# Mutating a nanobody against a DUF695 protein

The target was a DUF695 domain-containing protein from Hymenobacteraceae.

Target sequence: MAQSSNLAHLKALLTEEDTWTMAEGESSGTPFFLRFRPHLQDFVNTQQYTKRLIILWNYTSEDDYLFPTPEDADVMADVEEKLIEKLEEEAQTVLAFVYTGQDRREWHWYTTDVAAAQEQLNEALHQFDQLPLELTVEEDADWDQYLSILESMEDAEDEEASEEEK

Starting nanobody, numbered sequentially rather than by an antibody scheme: QVQLQESGGGLVQAGDSLRLSCTTSGSIYVNLAMGWFRQAPGEEREFGASISYSGGTNYADSVKGRFTISRDNAKNTVYLQMNSLKAEDTAVYYCAAGAIGTRSGVLEPFYWGQGTQVTVSS

A model of the two together, with the target as the first chain:
């Protein structure tokens, strides 16, 4: 009963109530972009999404900003769409943030079951030519990486508000 | 549908070398890490070595310096070169494919082979 209600709520966060925020920064003198869902606290609170699954695409940039070519970006968008469709079925796995910069894109997912996520990932990707995707996994039961992103954004907002008041 | 097939096991003398191979077949669309585990009679399966798709390696302390893992991605094959074999290396050696924990270096297997016996006599 409570689990069924909670599942419907979690699924709504990924659909009707879904929200994405974009931030940019700099690392070693070159820019990066970070896209993230700021509203995933209820997933954290379940304590069920203990593994962070990282899908890595190493691309070759053609400019000094080290971002993907338009062609790679188009394929990445198609791949992301299919991964979301498959991996987020029944809120088993959730895309929390996406890093882009310095010749790499990283999709960071939190999952309740890595083996199931790998099978769904393989099913989602069978329609594409072989892509330069690698997979790593981290234990991250407390969602430390995700929460550190939220803290960064909260600190930046506080600083911005303080400056505007002056 | 995904299968890992080991080969190269056998009976050797202490001090000898042996090379294990493992070939992956089936439909896998993301590039996986591969590795070797081993299990002596009456013991739990233990990590031996792993190699990421891009070539990064990790070894258990008990085999470091004596064993070398390598891979040929075009052939979907991983190799374990075992030198200076000791009686304590006697075990069933299992090939595995999966994902590497970036902090730990530990391979988390999704797929296992059937195992190949390595026996080292003195």
């Amino acid at each position: 009963m409570a689990q069924s209600s909670n599942l419907a709520h979690l699924k709504a966060l990924l659909t009707e109530e879904d929200t994405w925020t974009m931030a940019e920064g700099e690392s070693s003198g070159t820019p990066f972009f970070l896209r993230f869902r700021p509203h995933l606290q209820d997933f954290v609170n379940t304590q069920q999404y203990t593994k962070r699954l990282i899908i890595l695409w190493n691309y070759t940039s053609e400019d000094d900003y080290l971002f993907p070519t338009p062609e790679d970006a188009d394929v990445m968008a198609d791949v992301e769409e299919k991964l979301i469709e498959k991996l987020e079925e029944e809120a088993q796995t959730v895309l929390a943030f996406v890093y882009t910069g310095q010749d790499r894109r990283e999709w960071h997912w939190y999952t309740t079951d890595v083996a199931a996520a790998q099978e769904q990932l393989n099913e989602a990707l069978h329609q594409f030519d072989q892509l330069p995707l690698e997979l790593t996994v981290e234990e991250d039961a407390d969602w430390d990486q995700y929460l550190s992103i939220l803290e960064s954004m909260e600190d930046a907002e506080d600083e911005e508000a303080s400056e505007e008041e002056k | 549908q995904v299968q890992l097939q080991e080969s190269g096991g056998g009976l050797v003398q202490a001090g000898d070398s042996l090379r294990l191979s493992c070939t992956t077949s089936g439909s896998i669309y993301v590039n996986l890490a591969m590795g070797w585990f081993r299990q002596a009679p009456g013991e739990e399966r233990e990590f031996g070595a792993s190699i990421s798709y891009s070539g990064g390696t990790n070894y258990a302390d008990s085999v470091k310096g004596r064993f070398t893992i390598s891979r040929d991605n075009a052939k979907n094959t991983v190799y374990l070169q075992m030198n200076s074999l000791k009686a304590e290396d006697t075990a069933v050696y299992y090939c595995a494919a999966g994902a590497i924990g970036t902090r730990s270096g530990v391979l988390e297997p999704f797929y296992w082979g059937q195992g190949t016996q390595v026996t080292v006599s003195s």

All structures and binding changes described here were computed, not measured in the lab.

## Round 1: Y29S

Y29S, in CDR1, was predicted to weaken binding. The tyrosine had rested against the target's N122, L125 and H126, with its backbone hydrogen-bonded to N122. The mutant could not be placed reliably, but serine was probably too small to cover that patch.

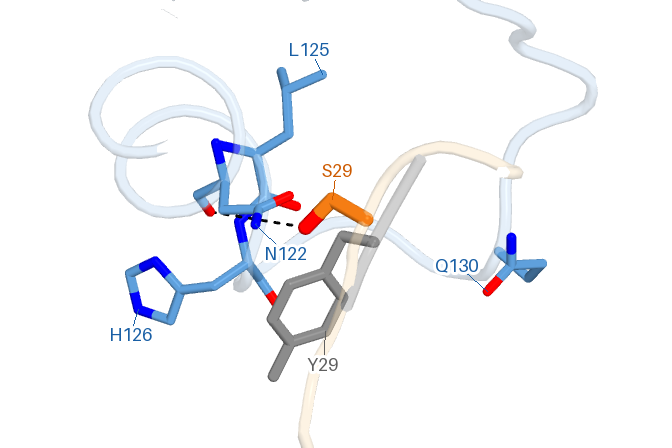
Y29S near target N122, L125 and H126, with the old side chain gray, the new one orange and target residues blue. Dashes in these pictures mark polar contacts in a single prediction; the description keeps to bonds found in a majority of the models.

## Round 2: Y29V+S54N

Predicted affinity was lower with Y29V+S54N. Valine removed the same CDR1 ring, while asparagine replaced a CDR2 serine that only grazed the target's E134. No dependable complex emerged, and the two effects could not be separated.

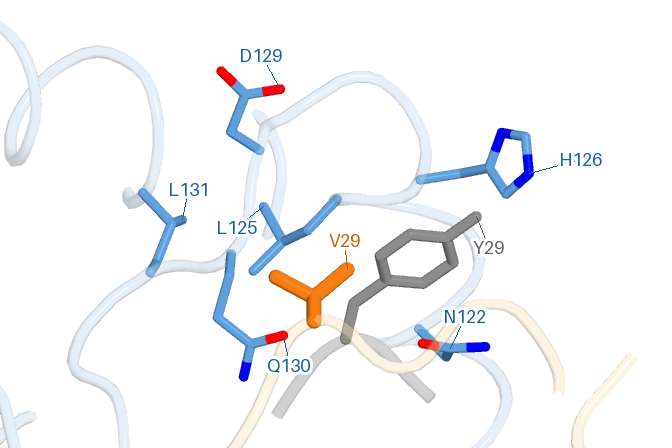
Y29V near target N122, L125 and H126.

## Round 3: V30T+F110Y

V30T+F110Y was predicted to be highly deleterious. V30 in CDR1 had touched the target's L121, L133 and E134, and F110 in CDR3 had lain against V114, Q118 and L135. Each mutation added a hydroxyl beside largely hydrophobic surface, a possible cost, though the mutant's placement was uncertain.

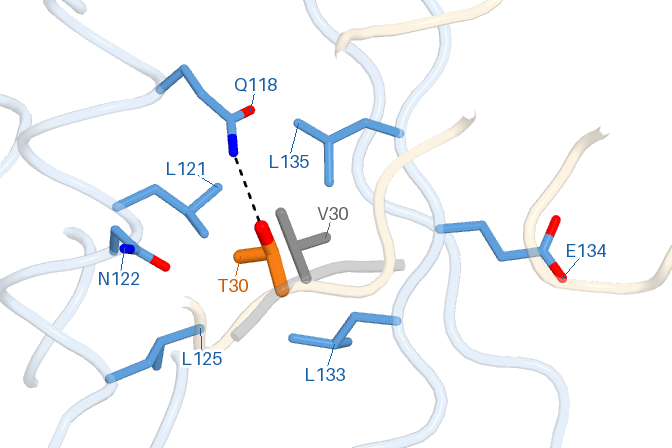
V30T near target L121, L133 and E134.

## Round 4: Y29F+Y111W

Y29F+Y111W was predicted to weaken binding greatly. Position 29 kept its ring but lost its hydroxyl. In CDR3, a bulkier indole replaced Y111, which had touched and hydrogen-bonded to the target's Q118. With no trustworthy structure, neither mutation could be singled out.

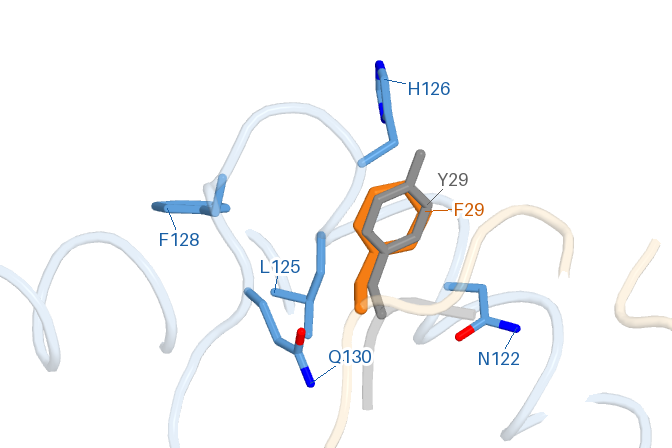
Y29F near target N122, L125 and H126.

## Round 5: T102R

T102R, in CDR3, was predicted to be beneficial and gave the new working design. Threonine had contacted the target's T136 and hydrogen-bonded to E138. Arginine reached across the strands to lie against I54 and form a salt bridge with E106, while its backbone bonded to V137 and E138. These gains apparently outweighed the like charge of the target's nearby R52.

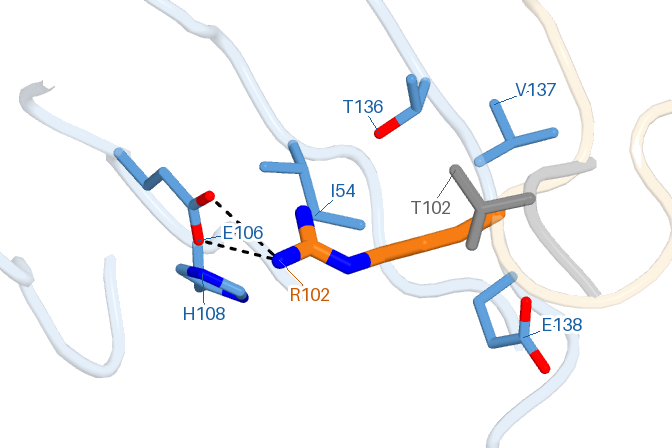
T102R among target I54, E106, T136, V137 and E138.

## Round 6: V30H+N31R

Predicted affinity rose with V30H+N31R, and both CDR1 mutations were kept. Valine had touched the target's L121, L133 and L135. Histidine gave up L133 but added the helix residues Q118 and N122, hydrogen-bonding to Q118.

At position 31, asparagine's side-chain bonds to the target's Q130 and the backbone of L131 and L133 gave way to arginine lying along P132, L133 and E134. The backbone pairing with L133 survived. Either mutation could have supplied the gain.

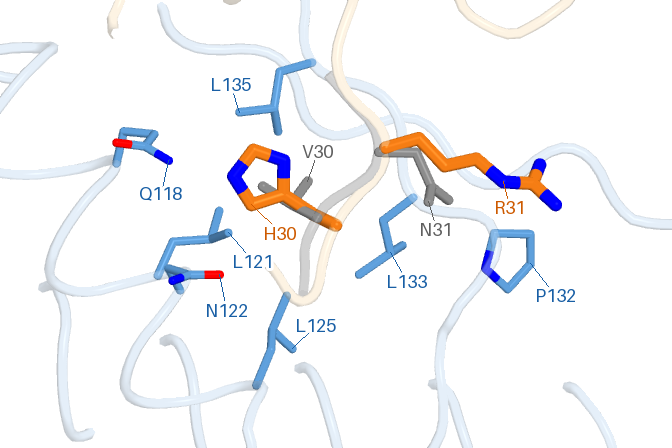
V30H+N31R near target Q118, L121, N122, P132 and L133.

## Round 7: Y29I

Y29I was predicted to be very harmful. Isoleucine still touched the target's N122 and L125 and gained a backbone pairing with L131, but it lost H126. The backbone bonds from binder positions 27 and 29 to N122 also disappeared. Hydrophobicity alone seemed a poor substitute for tyrosine's reach.

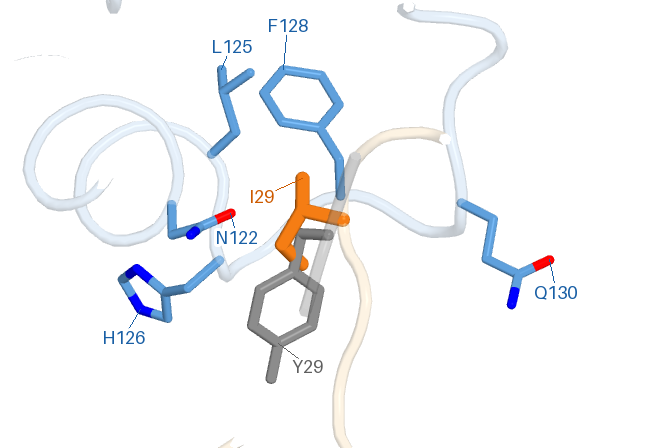
Y29I near target N122, L125 and H126.

## Round 8: Y53A

With Y53A, in CDR2, predicted affinity fell sharply. The ring had leaned on the target's E134, a strand residue that alanine's methyl group would struggle to reach. That explanation remained tentative because the mutant had no reliable placement.

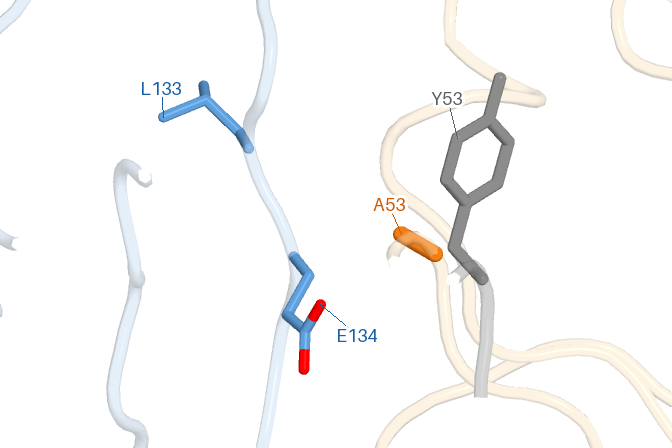
Y53A near target L133 and E134.

## Round 9: F110N

F110N was predicted to be strongly deleterious. Phenylalanine had contacted the target's V114, Q118 and L135, whereas asparagine touched only A115 and Q118. Binder H30 also traded its Q118 bond for bonds to N122 and Q130. The likely problem was that asparagine surrendered hydrophobic contact without forming a hydrogen bond of its own.

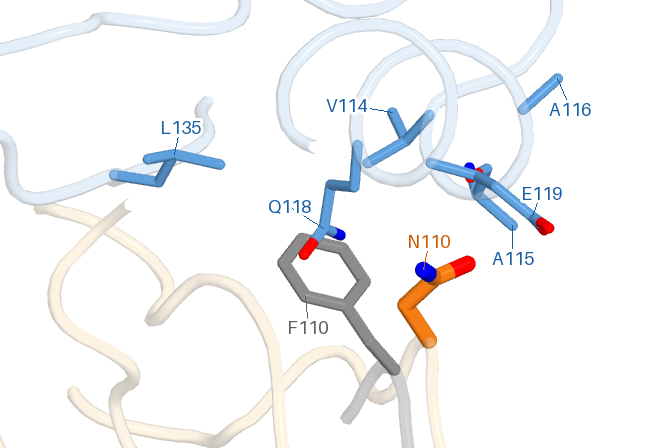
F110N near target V114, A115, Q118 and L135.

## Round 10: Y53K

Predicted affinity was far lower with Y53K. Lysine might have paired with the target's acidic E134, but no convincing complex formed. Together with the alanine result, this suggested that the tyrosine ring offered something a flexible positive charge could not replace.

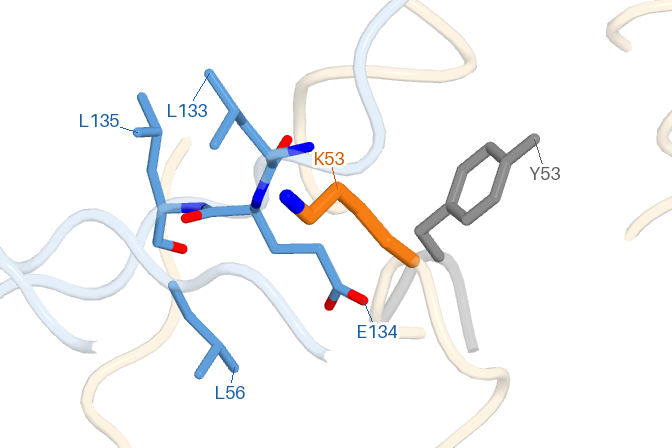
Y53K, laid onto the earlier design's pose, near target L133, E134 and L135.

## Round 11: E108L+F110T

The CDR3 pair E108L+F110T was predicted to strengthen binding and joined the working design. Glutamate had by then only brushed the target's V137, while leucine settled against it, a natural hydrophobic match. Threonine gave up phenylalanine's contacts with V114 and L135, sitting instead against the helix at A115, Q118 and E119 and hydrogen-bonding to Q118.

Elsewhere, binder G98 gained a backbone bond to Q118, H30 a bond to N122, and Y29 a backbone pairing with L131. The credit belonged to the two mutations jointly.

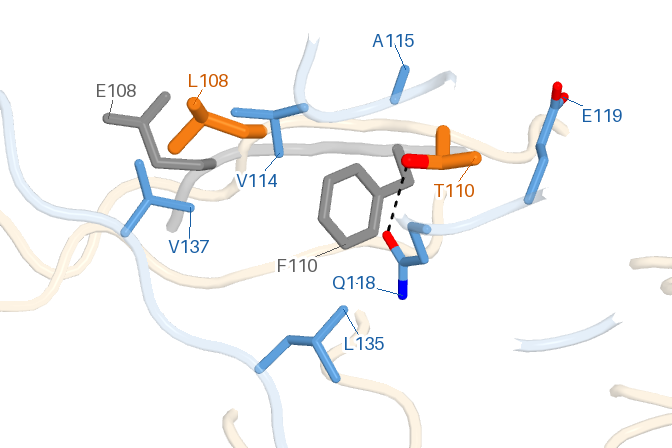
E108L+F110T near target A115, Q118, E119 and V137.

## Round 12: Y29V

On its own, Y29V was predicted to weaken binding severely. Valine kept the backbone bonds to the target's N122 and L131 and still touched N122 and L125, but it exchanged H126 for L131. Binder G98 also lost its bond to Q118. As with isoleucine, a short branched side chain apparently could not span the end of the helix.

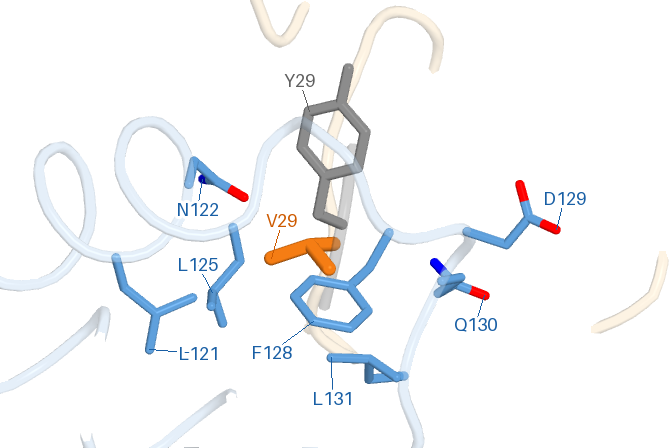
Y29V near target N122, L125 and L131.

## Round 13: T110V

Predicted affinity was lower with T110V. Valine has nearly threonine's shape and kept the contacts with the target's A115, Q118 and E119, but it could not hydrogen-bond to Q118. Binder H30 and G98 lost their Q118 bonds too, although A99 gained one. The close comparison suggested that threonine's hydroxyl helped organize the bonds around Q118.

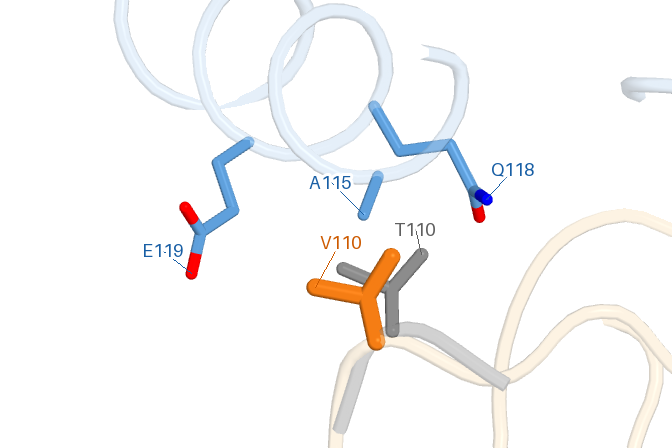
T110V beside target A115, Q118 and E119.

## Round 14: I28K+I100V

I28K+I100V was predicted to be very harmful. In CDR1, I28 had only skimmed the target's N122 and Q130. Lysine's backbone took over the L131 pairing from Y29, and both S27 and Y29 lost their bonds to N122. In CDR3, I100 had paired through its backbone with the target's L135 and V137, and valine kept only V137. Both loops lost anchors, so the blame could not be divided.

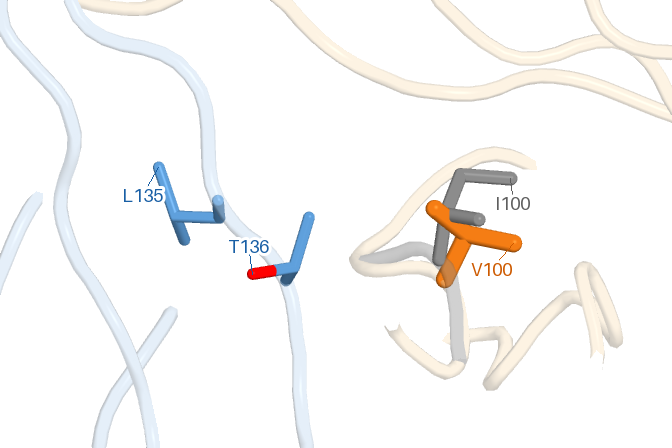
I100V near target L135 and T136.

## Round 15: S54G+Y111Q

Predicted affinity dropped steeply with S54G+Y111Q. Glycine removed a CDR2 side chain that scarcely met the target's E134, and glutamine replaced a CDR3 ring that now rested on E119. Lost ring contact or a looser CDR2 could have been responsible, but the complex was too uncertain to tell.

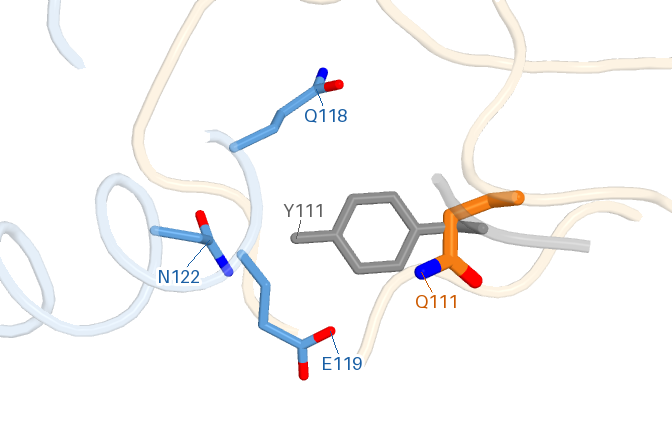
Y111Q near target Q118, E119 and N122.

## Round 16: G98S

G98S, in CDR3, was predicted to be strongly deleterious. Glycine's backbone had hydrogen-bonded to the target's Q118, and the mutant yielded no credible complex. Even a small side chain may have crowded this spot or disfavored the loop's conformation.

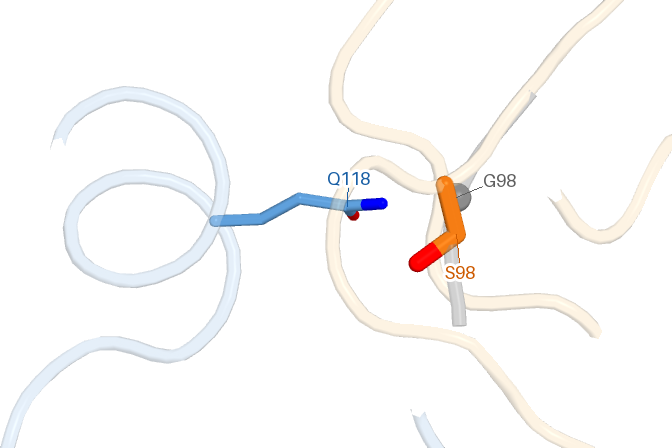
G98S, laid onto the earlier design's pose, near target Q118.

## What the predictions favored

The best design came from round 11 and carried V30H+N31R+T102R+E108L+F110T. Its modelled interface was confident, and its predicted affinity was far higher than that of the starting nanobody.

Final sequence: QVQLQESGGGLVQAGDSLRLSCTTSGSIYHRLAMGWFRQAPGEEREFGASISYSGGTNYADSVKGRFTISRDNAKNTVYLQMNSLKAEDTAVYYCAAGAIGRRSGVLLPTYWGQGTQVTVSS

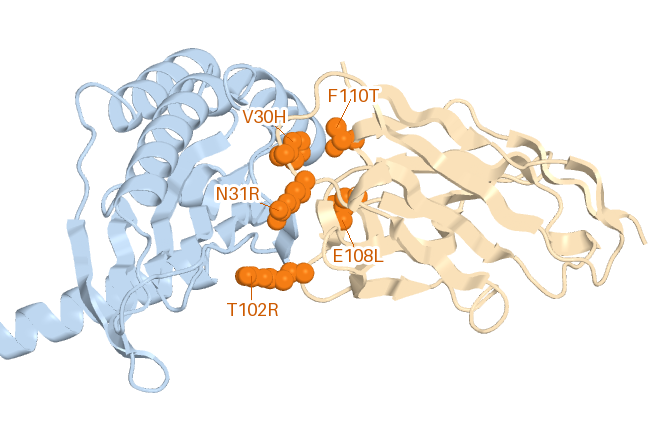
The final complex, with the target pale blue, the binder pale orange and side chains that differ from the start as orange spheres.

On the target's helix, the predictions favored compact hydrogen-bonding groups around Q118 and N122, supplied by binder H30, T110 and the backbone of G98. They favored tyrosine at position 29, spanning N122, L125 and H126. The binder's Y111 was retained against E119, though it was never varied alone.

Along the target's L131 to V137, the favored design paired backbone to backbone through binder positions 29, 31 and 100. It placed the Y53 ring and the long R31 side chain against E134, and hydrophobic L108 against V137. Binder R102 and R103 met the target's acidic E106 and E138, respectively. H30, R31 and L108 were introduced only in pairs, so their individual value remained uncertain.

The predictions argued against small or aliphatic residues at binder position 29, alanine or lysine at 53, and serine in place of G98. At 110, they disfavored asparagine and valine, both of which touched the helix without hydrogen-bonding to Q118.